# Fitting a nanobody to a Rhodococcus topoisomerase

A glycine sits between two phenylalanines in a loop of our target, a sequence from an ATP-hydrolyzing DNA topoisomerase of an unclassified Rhodococcus. With no side chain, it leaves its backbone open to a partner, next to helices bearing both charged and greasy residues.

The target sequence: MSESMTGHGERLRVLRALQLCLDNTVEVMSVVAQSTDDDSAVAALKVRFGFDDLQARAVLAMQIRRFSATENAQLKREIAELEAALK

The starting nanobody, 125 residues long: QVQLVESGGGSVQAGGSLRLSCAASGYISRFAILGWFRQAPGKEREGVAALNTVRDKTYYADSVKGRFTVSLDNAKNTVYLQMNSLKPEDTALYYCAALRYYPSDPLSVDDYDYWGQGTQVTVSA

A model of the two together, with the target as the first chain:
């Protein structure tokens, strides 16, 4: 129970960061493109969007295919399911 | 285009409670931070509470800590401000505000780009 709830909470926070990026695509790409390496991109994402380290690294590692409409819809569904489970 | 619409204001006696709502006309998930501000007659608009939408981290002005709670319901596209133990000095026009990126000060009026038109809260002694 507690382990499942902990895992759901951490995953939810990560998915919310990904969702913010899908809803701010141009700004996210601009931040990453202006960065010189992975560590500086992570730092810039944390400053710009208020992410923690895990969230910023997940965003940087996100496959570009996640921006498709089908993937966006799936992300919203998964977030909704996790939010319902944590109530 | 984003519109923020506040509701839930009204008159209440000191010690009472109100819950304000702010509905967004679009995905509220596009905002990195959501804030509540207020402006009493003759005073400047000031930050009351704010919420980092992706980390559930909250920020409160010292004058409202322990009495006010900000929360978010993504499914309803709505941010809330629960106001308990209301005092006459809480009387003000309350505004919902939003920003797509993380500001240097979550409670600073100057950083927010998106604003509602406000809802009046009046607390009588």
């Amino acid at each position: 129970m507690s382990e499942s709830m902990t895992g759901h909470g951490e995953r939810l926070r990560v998915l919310r960061a990904l969702q913010l990026c899908l809803d701010n695509t141009v700004e996210v790409m601009s931040v990453v493109a202006q960065s010189t390496d992975d560590d500086s991109a992570v730092a810039a994402l944390k400053v710009r969007f208020g992410f923690d380290d895990l969230q910023a690294r997940a965003v940087l590692a996100m496959q570009i295919r996640r921006f498709s409409a089908t993937e966006n819809a799936q992300l919203k569904r998964e977030i909704a399911e996790l939010e319902a489970a944590l109530k | 285009q984003v519109q923020l619409v506040e509701s839930g204001g009204g008159s209440v006696q000191a010690g009472g409670s109100l819950r304000l709502s702010c509905a967004a006309s679009g995905y509220i998930s596009r905002f990195a931070i959501l804030g509540w501000f207020r402006q009493a007659p003759g005073k400047e608009r000031e930050g009351v509470a704010a919420l980092n939408t992706v980390r559930d981290k909250t920020y409160y002005a010292d004058s409202v800590k322990g009495r006010f709670t900000v929360s978010l319901d993504n499914a309803k596209n709505t941010v809330y401000l629960q106001m308990n133990s209301l005092k006459p000095e809480d009387t003000a026009l309350y505004y919902c505000a939003a920003l797509r990126y993380y500001p240097s000060d979550p409670l600073s009026v100057d950083d927010y780009d998106y604003w509602g038109q406000g809802t009046q809260v009046t607390v009588s002694a």

Every structure here is predicted, and every effect is computed from the modelled interface rather than measured. Numbering runs sequentially along each chain, not by an antibody scheme.

At the start, the binder's CDR1 meets target D23, N24 and K76. CDR2 lies across target R16, A17, L20 and the loop around G50, while CDR3 spans target D23, N24 and R48 through G50.

## CDR1 and the neighboring CDR2 loop

The F31M mutant is predicted to leave the binder less able to bind. In this CDR1 position, phenylalanine and methionine both just graze target L20. A hydrogen bond to the target's D23 backbone passes from binder R100 to R30, but that exchange does not clearly explain the loss.

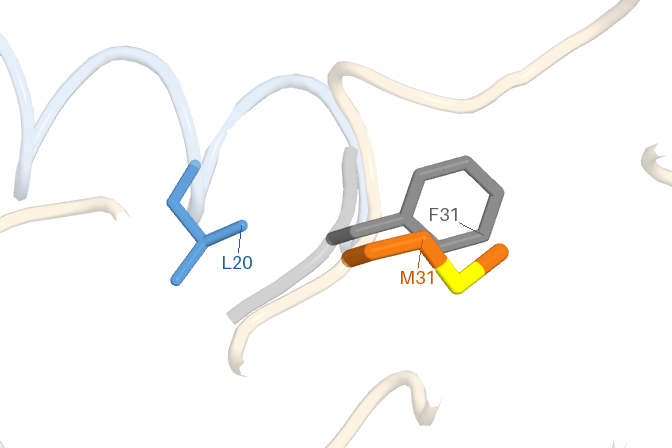
F31M beside target L20, with the old side chain in gray, the new one in orange and the target in blue. Throughout, dashed lines are the polar contacts of just the one model drawn; the description keeps to bonds found in a majority of the models.

With R55P in place, predicted binding is far worse. The CDR2 arginine rests against target F51 and D52, whereas the mutant has no reliable placement. Proline restricts the backbone and removes its amide hydrogen, which may distort the loop here.

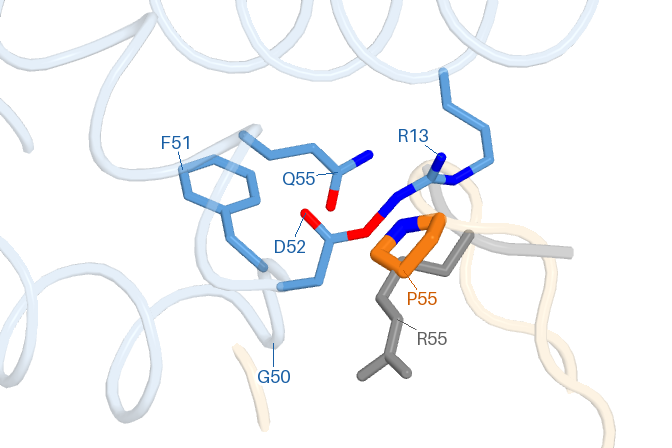
R55P laid onto the earlier design's pose, with target R13, G50, F51, D52 and Q55.

For Y27G, predicted affinity improves over the running best, so the edit carries forward. The CDR1 tyrosine leans on target K76, while glycine makes no lasting contact. Elsewhere, binder R55 gains a hydrogen bond to the target's G50 backbone. Perhaps a smaller, more flexible CDR1 lets CDR2 settle better.

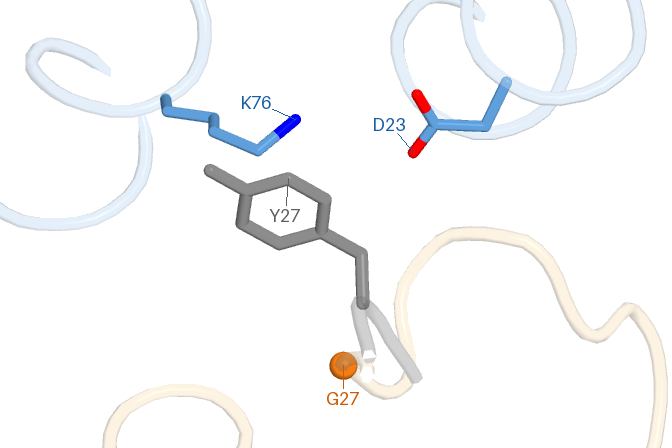
Y27G with target D23 and K76.

The A32Y mutant is expected to bind far less tightly than the running best. This CDR1 alanine lightly brushes target L20 and F49, and with tyrosine the binding arrangement becomes uncertain. There is probably too little room for the ring.

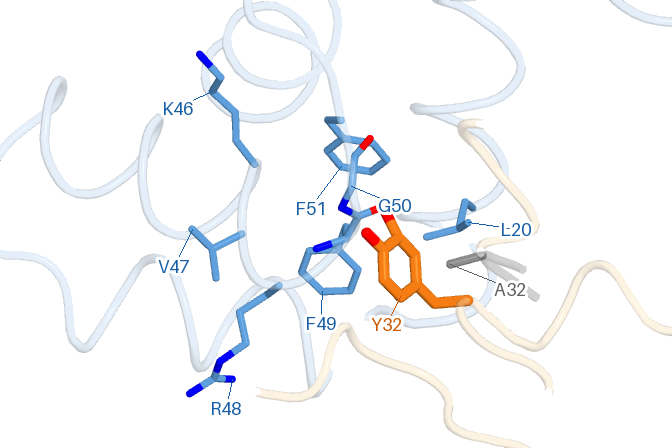
A32Y with target L20 and the stretch from K46 to F51.

## CDR2 and CDR3 around the glycine loop

Modelled affinity for T53I+R100G+Y101F is severely compromised. Beforehand, binder T53 in CDR2 skims target R16. In CDR3, R100 hydrogen-bonds to target N24 and the D23 backbone, and Y101 lies against target E27, R48 and F49. The mutant cannot be placed with confidence, and no single edit can take the blame.

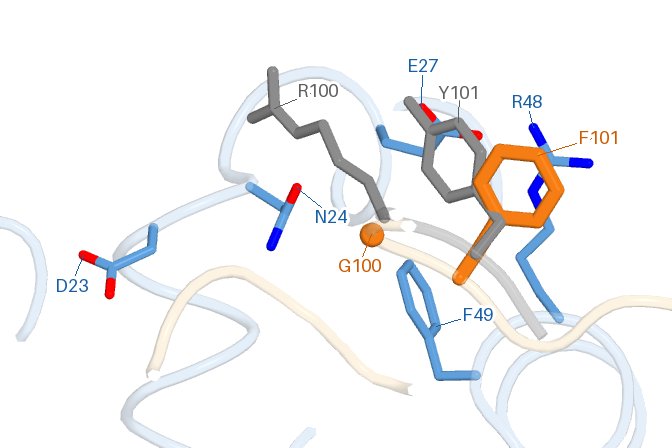
Y101F and R100G with target D23, N24, E27, R48 and F49.

The R55N+D56P+Y101F mutant is predicted to leave the binder better able to bind, and all three edits carry forward. Binder N55 keeps the bond to the target's G50 backbone and trades packing against target F51 and D52 for hydrogen bonds to target R13 and Q55. A neutral amide may suit this arginine-bearing surface better than another positive charge.

Binder D56, initially salt-bridged to target R16, only grazes it by now, and proline similarly grazes target R13. Binder F101 keeps the tyrosine's partners and adds target N24, while binder V54 loses its packing with target A17 and L20. The credit belongs to the edits as a group.

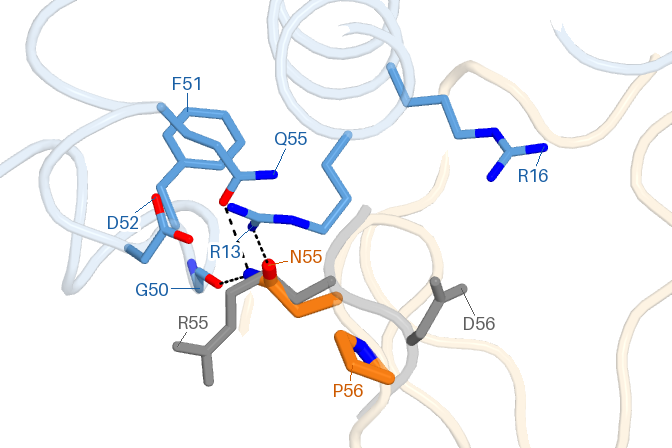
R55N and D56P with target R13, R16, G50, F51, D52 and Q55.

With R30K+R100L+F101L in place, the binder is expected to bind far worse. In CDR1, K30 keeps its backbone hydrogen bond to target N24 and adds contact with target D23. In CDR3, L100 loses arginine's bond and close fit to target N24, and L101 also lets go of that residue while retaining target E27, R48 and F49. Thinner coverage of N24 is a possible cause.

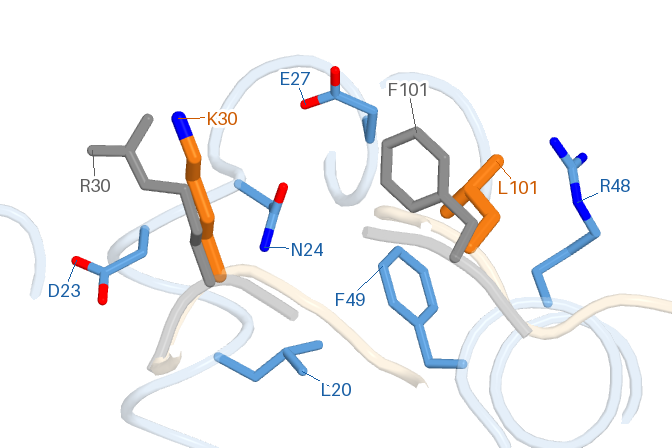
F101L and R30K with target L20, D23, N24, E27, R48 and F49.

For V54I, computed affinity falls below the running best. The larger CDR2 side chain keeps target R16 and F51 and also reaches A17 and L20. However, its backbone bond to target Q55 disappears, as does the bond from binder N52 to the target's G50 backbone. The extra bulk may push the loop out of its hydrogen-bonding position.

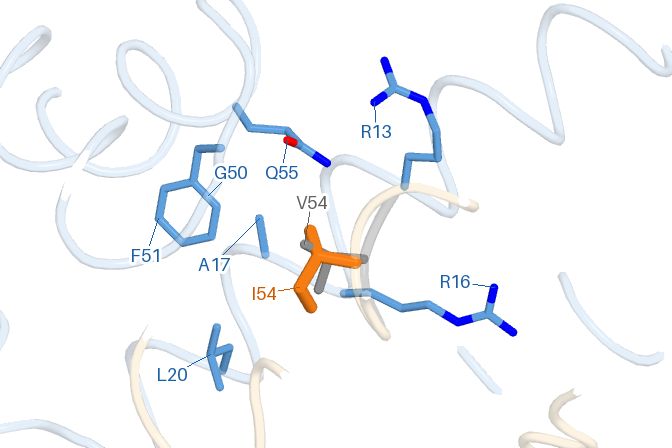
V54I with target R16, A17, L20, G50, F51 and Q55.

The N55T+F101D+Y102I mutant is predicted to bind far less tightly than the running best. It alters three well-connected binder residues: N55 with its hydrogen bonds, F101 with its broad packing, and Y102, which covers target F49 and G50 and bonds backbone to backbone with target R48. No dependable pose emerges. Removing two rings and putting a negative charge near target E27 could both hurt, though the effects cannot be separated.

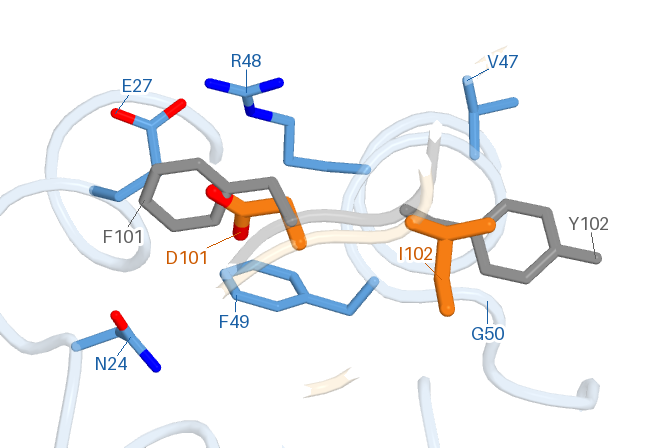
F101D and Y102I laid onto the earlier design's pose, with target N24, E27 and V47 through G50.

Predicted affinity for R100L alone is severely compromised. Arginine lies against target N24 and hydrogen-bonds to it, whereas leucine only brushes target N24 and F49. Binder F101 also loses target N24, and new packing between binder A32 and target F49 does not compensate. This edit could therefore be enough to account for the drop with R30K+R100L+F101L.

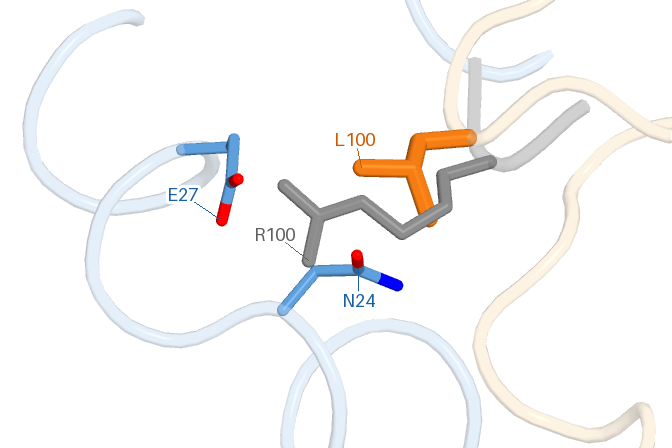
R100L with target N24 and E27.

## CDR2 between the target's loop and helix

The N52H mutant is expected to leave the binder better able to bind, and it becomes the running best. Asparagine hydrogen-bonds to the target's G50 backbone. Histidine bonds to the backbones of both target F49 and G50 and rests against the glycine, where the absence of a side chain plausibly makes room for a flat, polar ring. Nearby, binder V54 regains target A17 but gives up target F51 and its backbone bond to Q55.

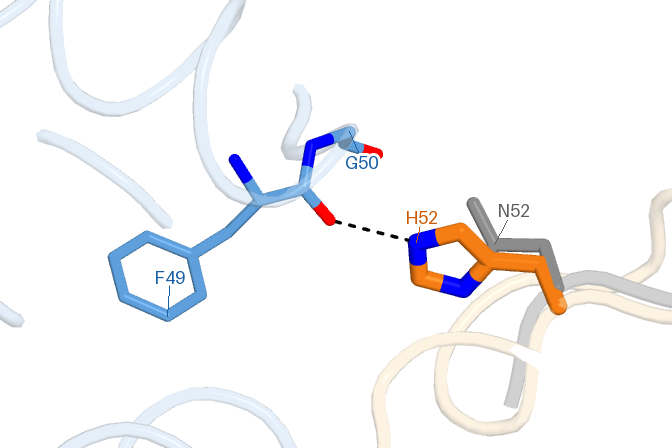
N52H with target F49 and G50.

With T53R in place, modelled binding is worse. Threonine makes only glancing contact with target R16, and arginine brings a second positive charge close to it. Repulsion is a likely explanation, and binder H52 also loses its packing against target G50.

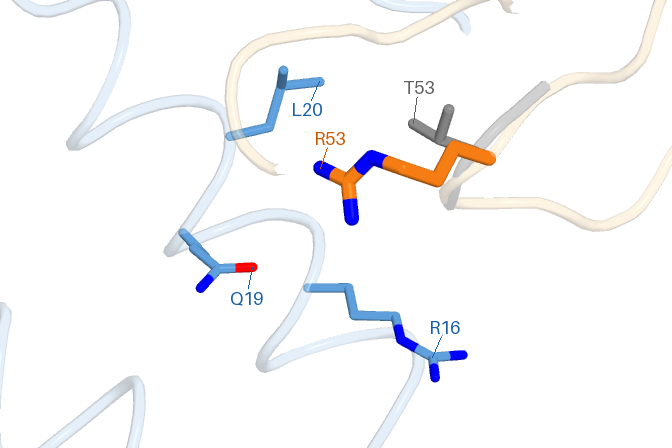
T53R with target R16, Q19 and L20.

## Along CDR3

For D110S, predicted affinity stays about level with the running best. Neither side chain holds a steady contact with the target, so removing this charge seems to matter little. The edit is not kept.

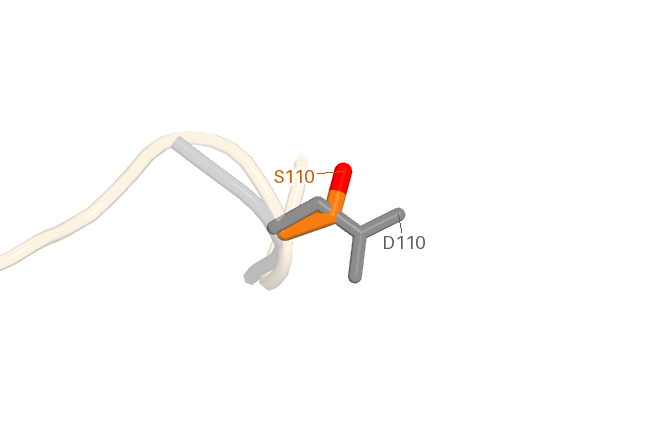
D110S, with no target residue close enough to draw.

The L99K mutant is computed to bind about as tightly as the running best, which stays unchanged. Although next to binder R100, neither leucine nor lysine engages the target consistently, which probably explains the tolerance.

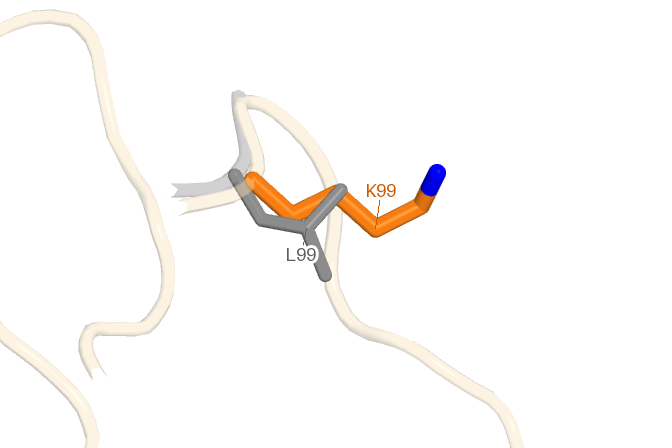
L99K, with no target residue near enough to show.

## The patch around target D23 and N24

Expected affinity for S29N is compromised. The CDR1 serine hydrogen-bonds to target D23, while asparagine loses that bond and lies against target Q19. Serine's short hydroxyl side chain appears to have the reach that suits this carboxylate.

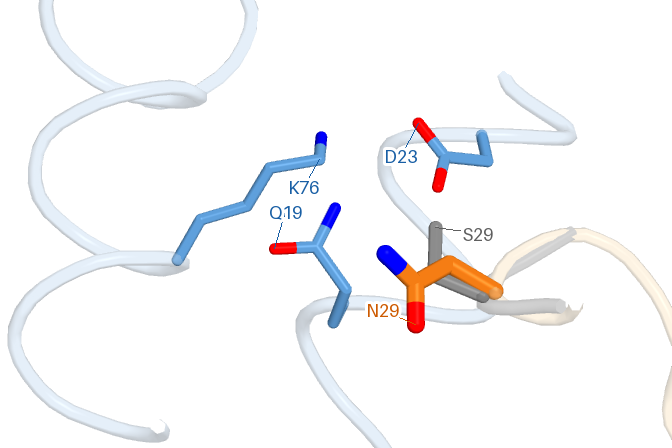
S29N with target Q19, D23 and K76.

The R100H mutant is predicted to leave the binder far less able to bind. In the running best, this CDR3 arginine now rests on target N24 without a hydrogen bond. Histidine actually makes one, so the contacts do not explain the loss. Arginine's length or positive charge may be what both histidine and leucine fail to replace.

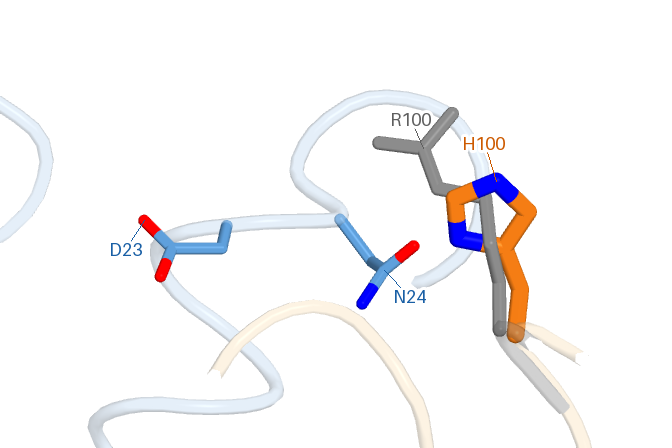
R100H with target D23 and N24.

## The whole interface

The best design overall carries Y27G+N52H+R55N+D56P+Y101F. It is predicted to bind far better than the starting nanobody, with a confidently modelled interface.

Its sequence: QVQLVESGGGSVQAGGSLRLSCAASGGISRFAILGWFRQAPGKEREGVAALHTVNPKTYYADSVKGRFTVSLDNAKNTVYLQMNSLKPEDTALYYCAALRFYPSDPLSVDDYDYWGQGTQVTVSA

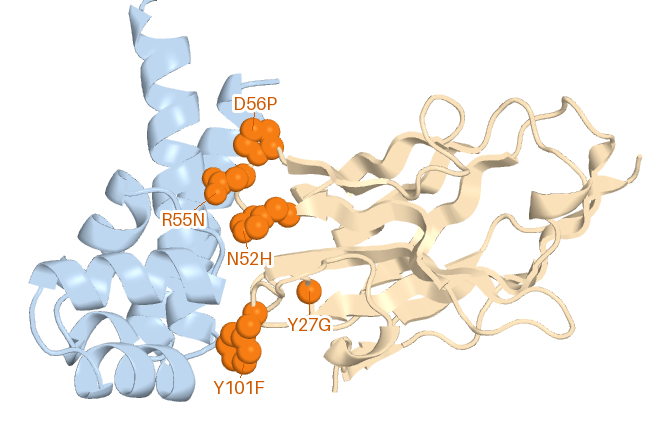
The final complex, with the target in pale blue, the binder in pale orange and side chains that differ from the start as orange spheres.

The predictions favor a binder that grips the target's backbone from R48 to G50, using histidine at binder position 52, asparagine at 55 and the backbone of Y102. They favor aromatic rings at binder 101 and 102 over target F49, although the evidence for those rings, and for N55 and P56, comes from combined edits. Around this core, they prefer the binder to keep arginine at 100 against target N24, serine at 29 for target D23 and a compact valine at 54 against the target's R16 helix. In CDR1, glycine is favored over tyrosine at 27, and phenylalanine over methionine at 31.

They argue against a bulky ring at binder 32, proline at 55, a positive charge at 53 beside target R16, and leucine or histidine at binder 100. Extra contact alone is a poor guide: isoleucine at binder 54 touches more of the target, yet loses hydrogen bonds and is predicted to bind worse.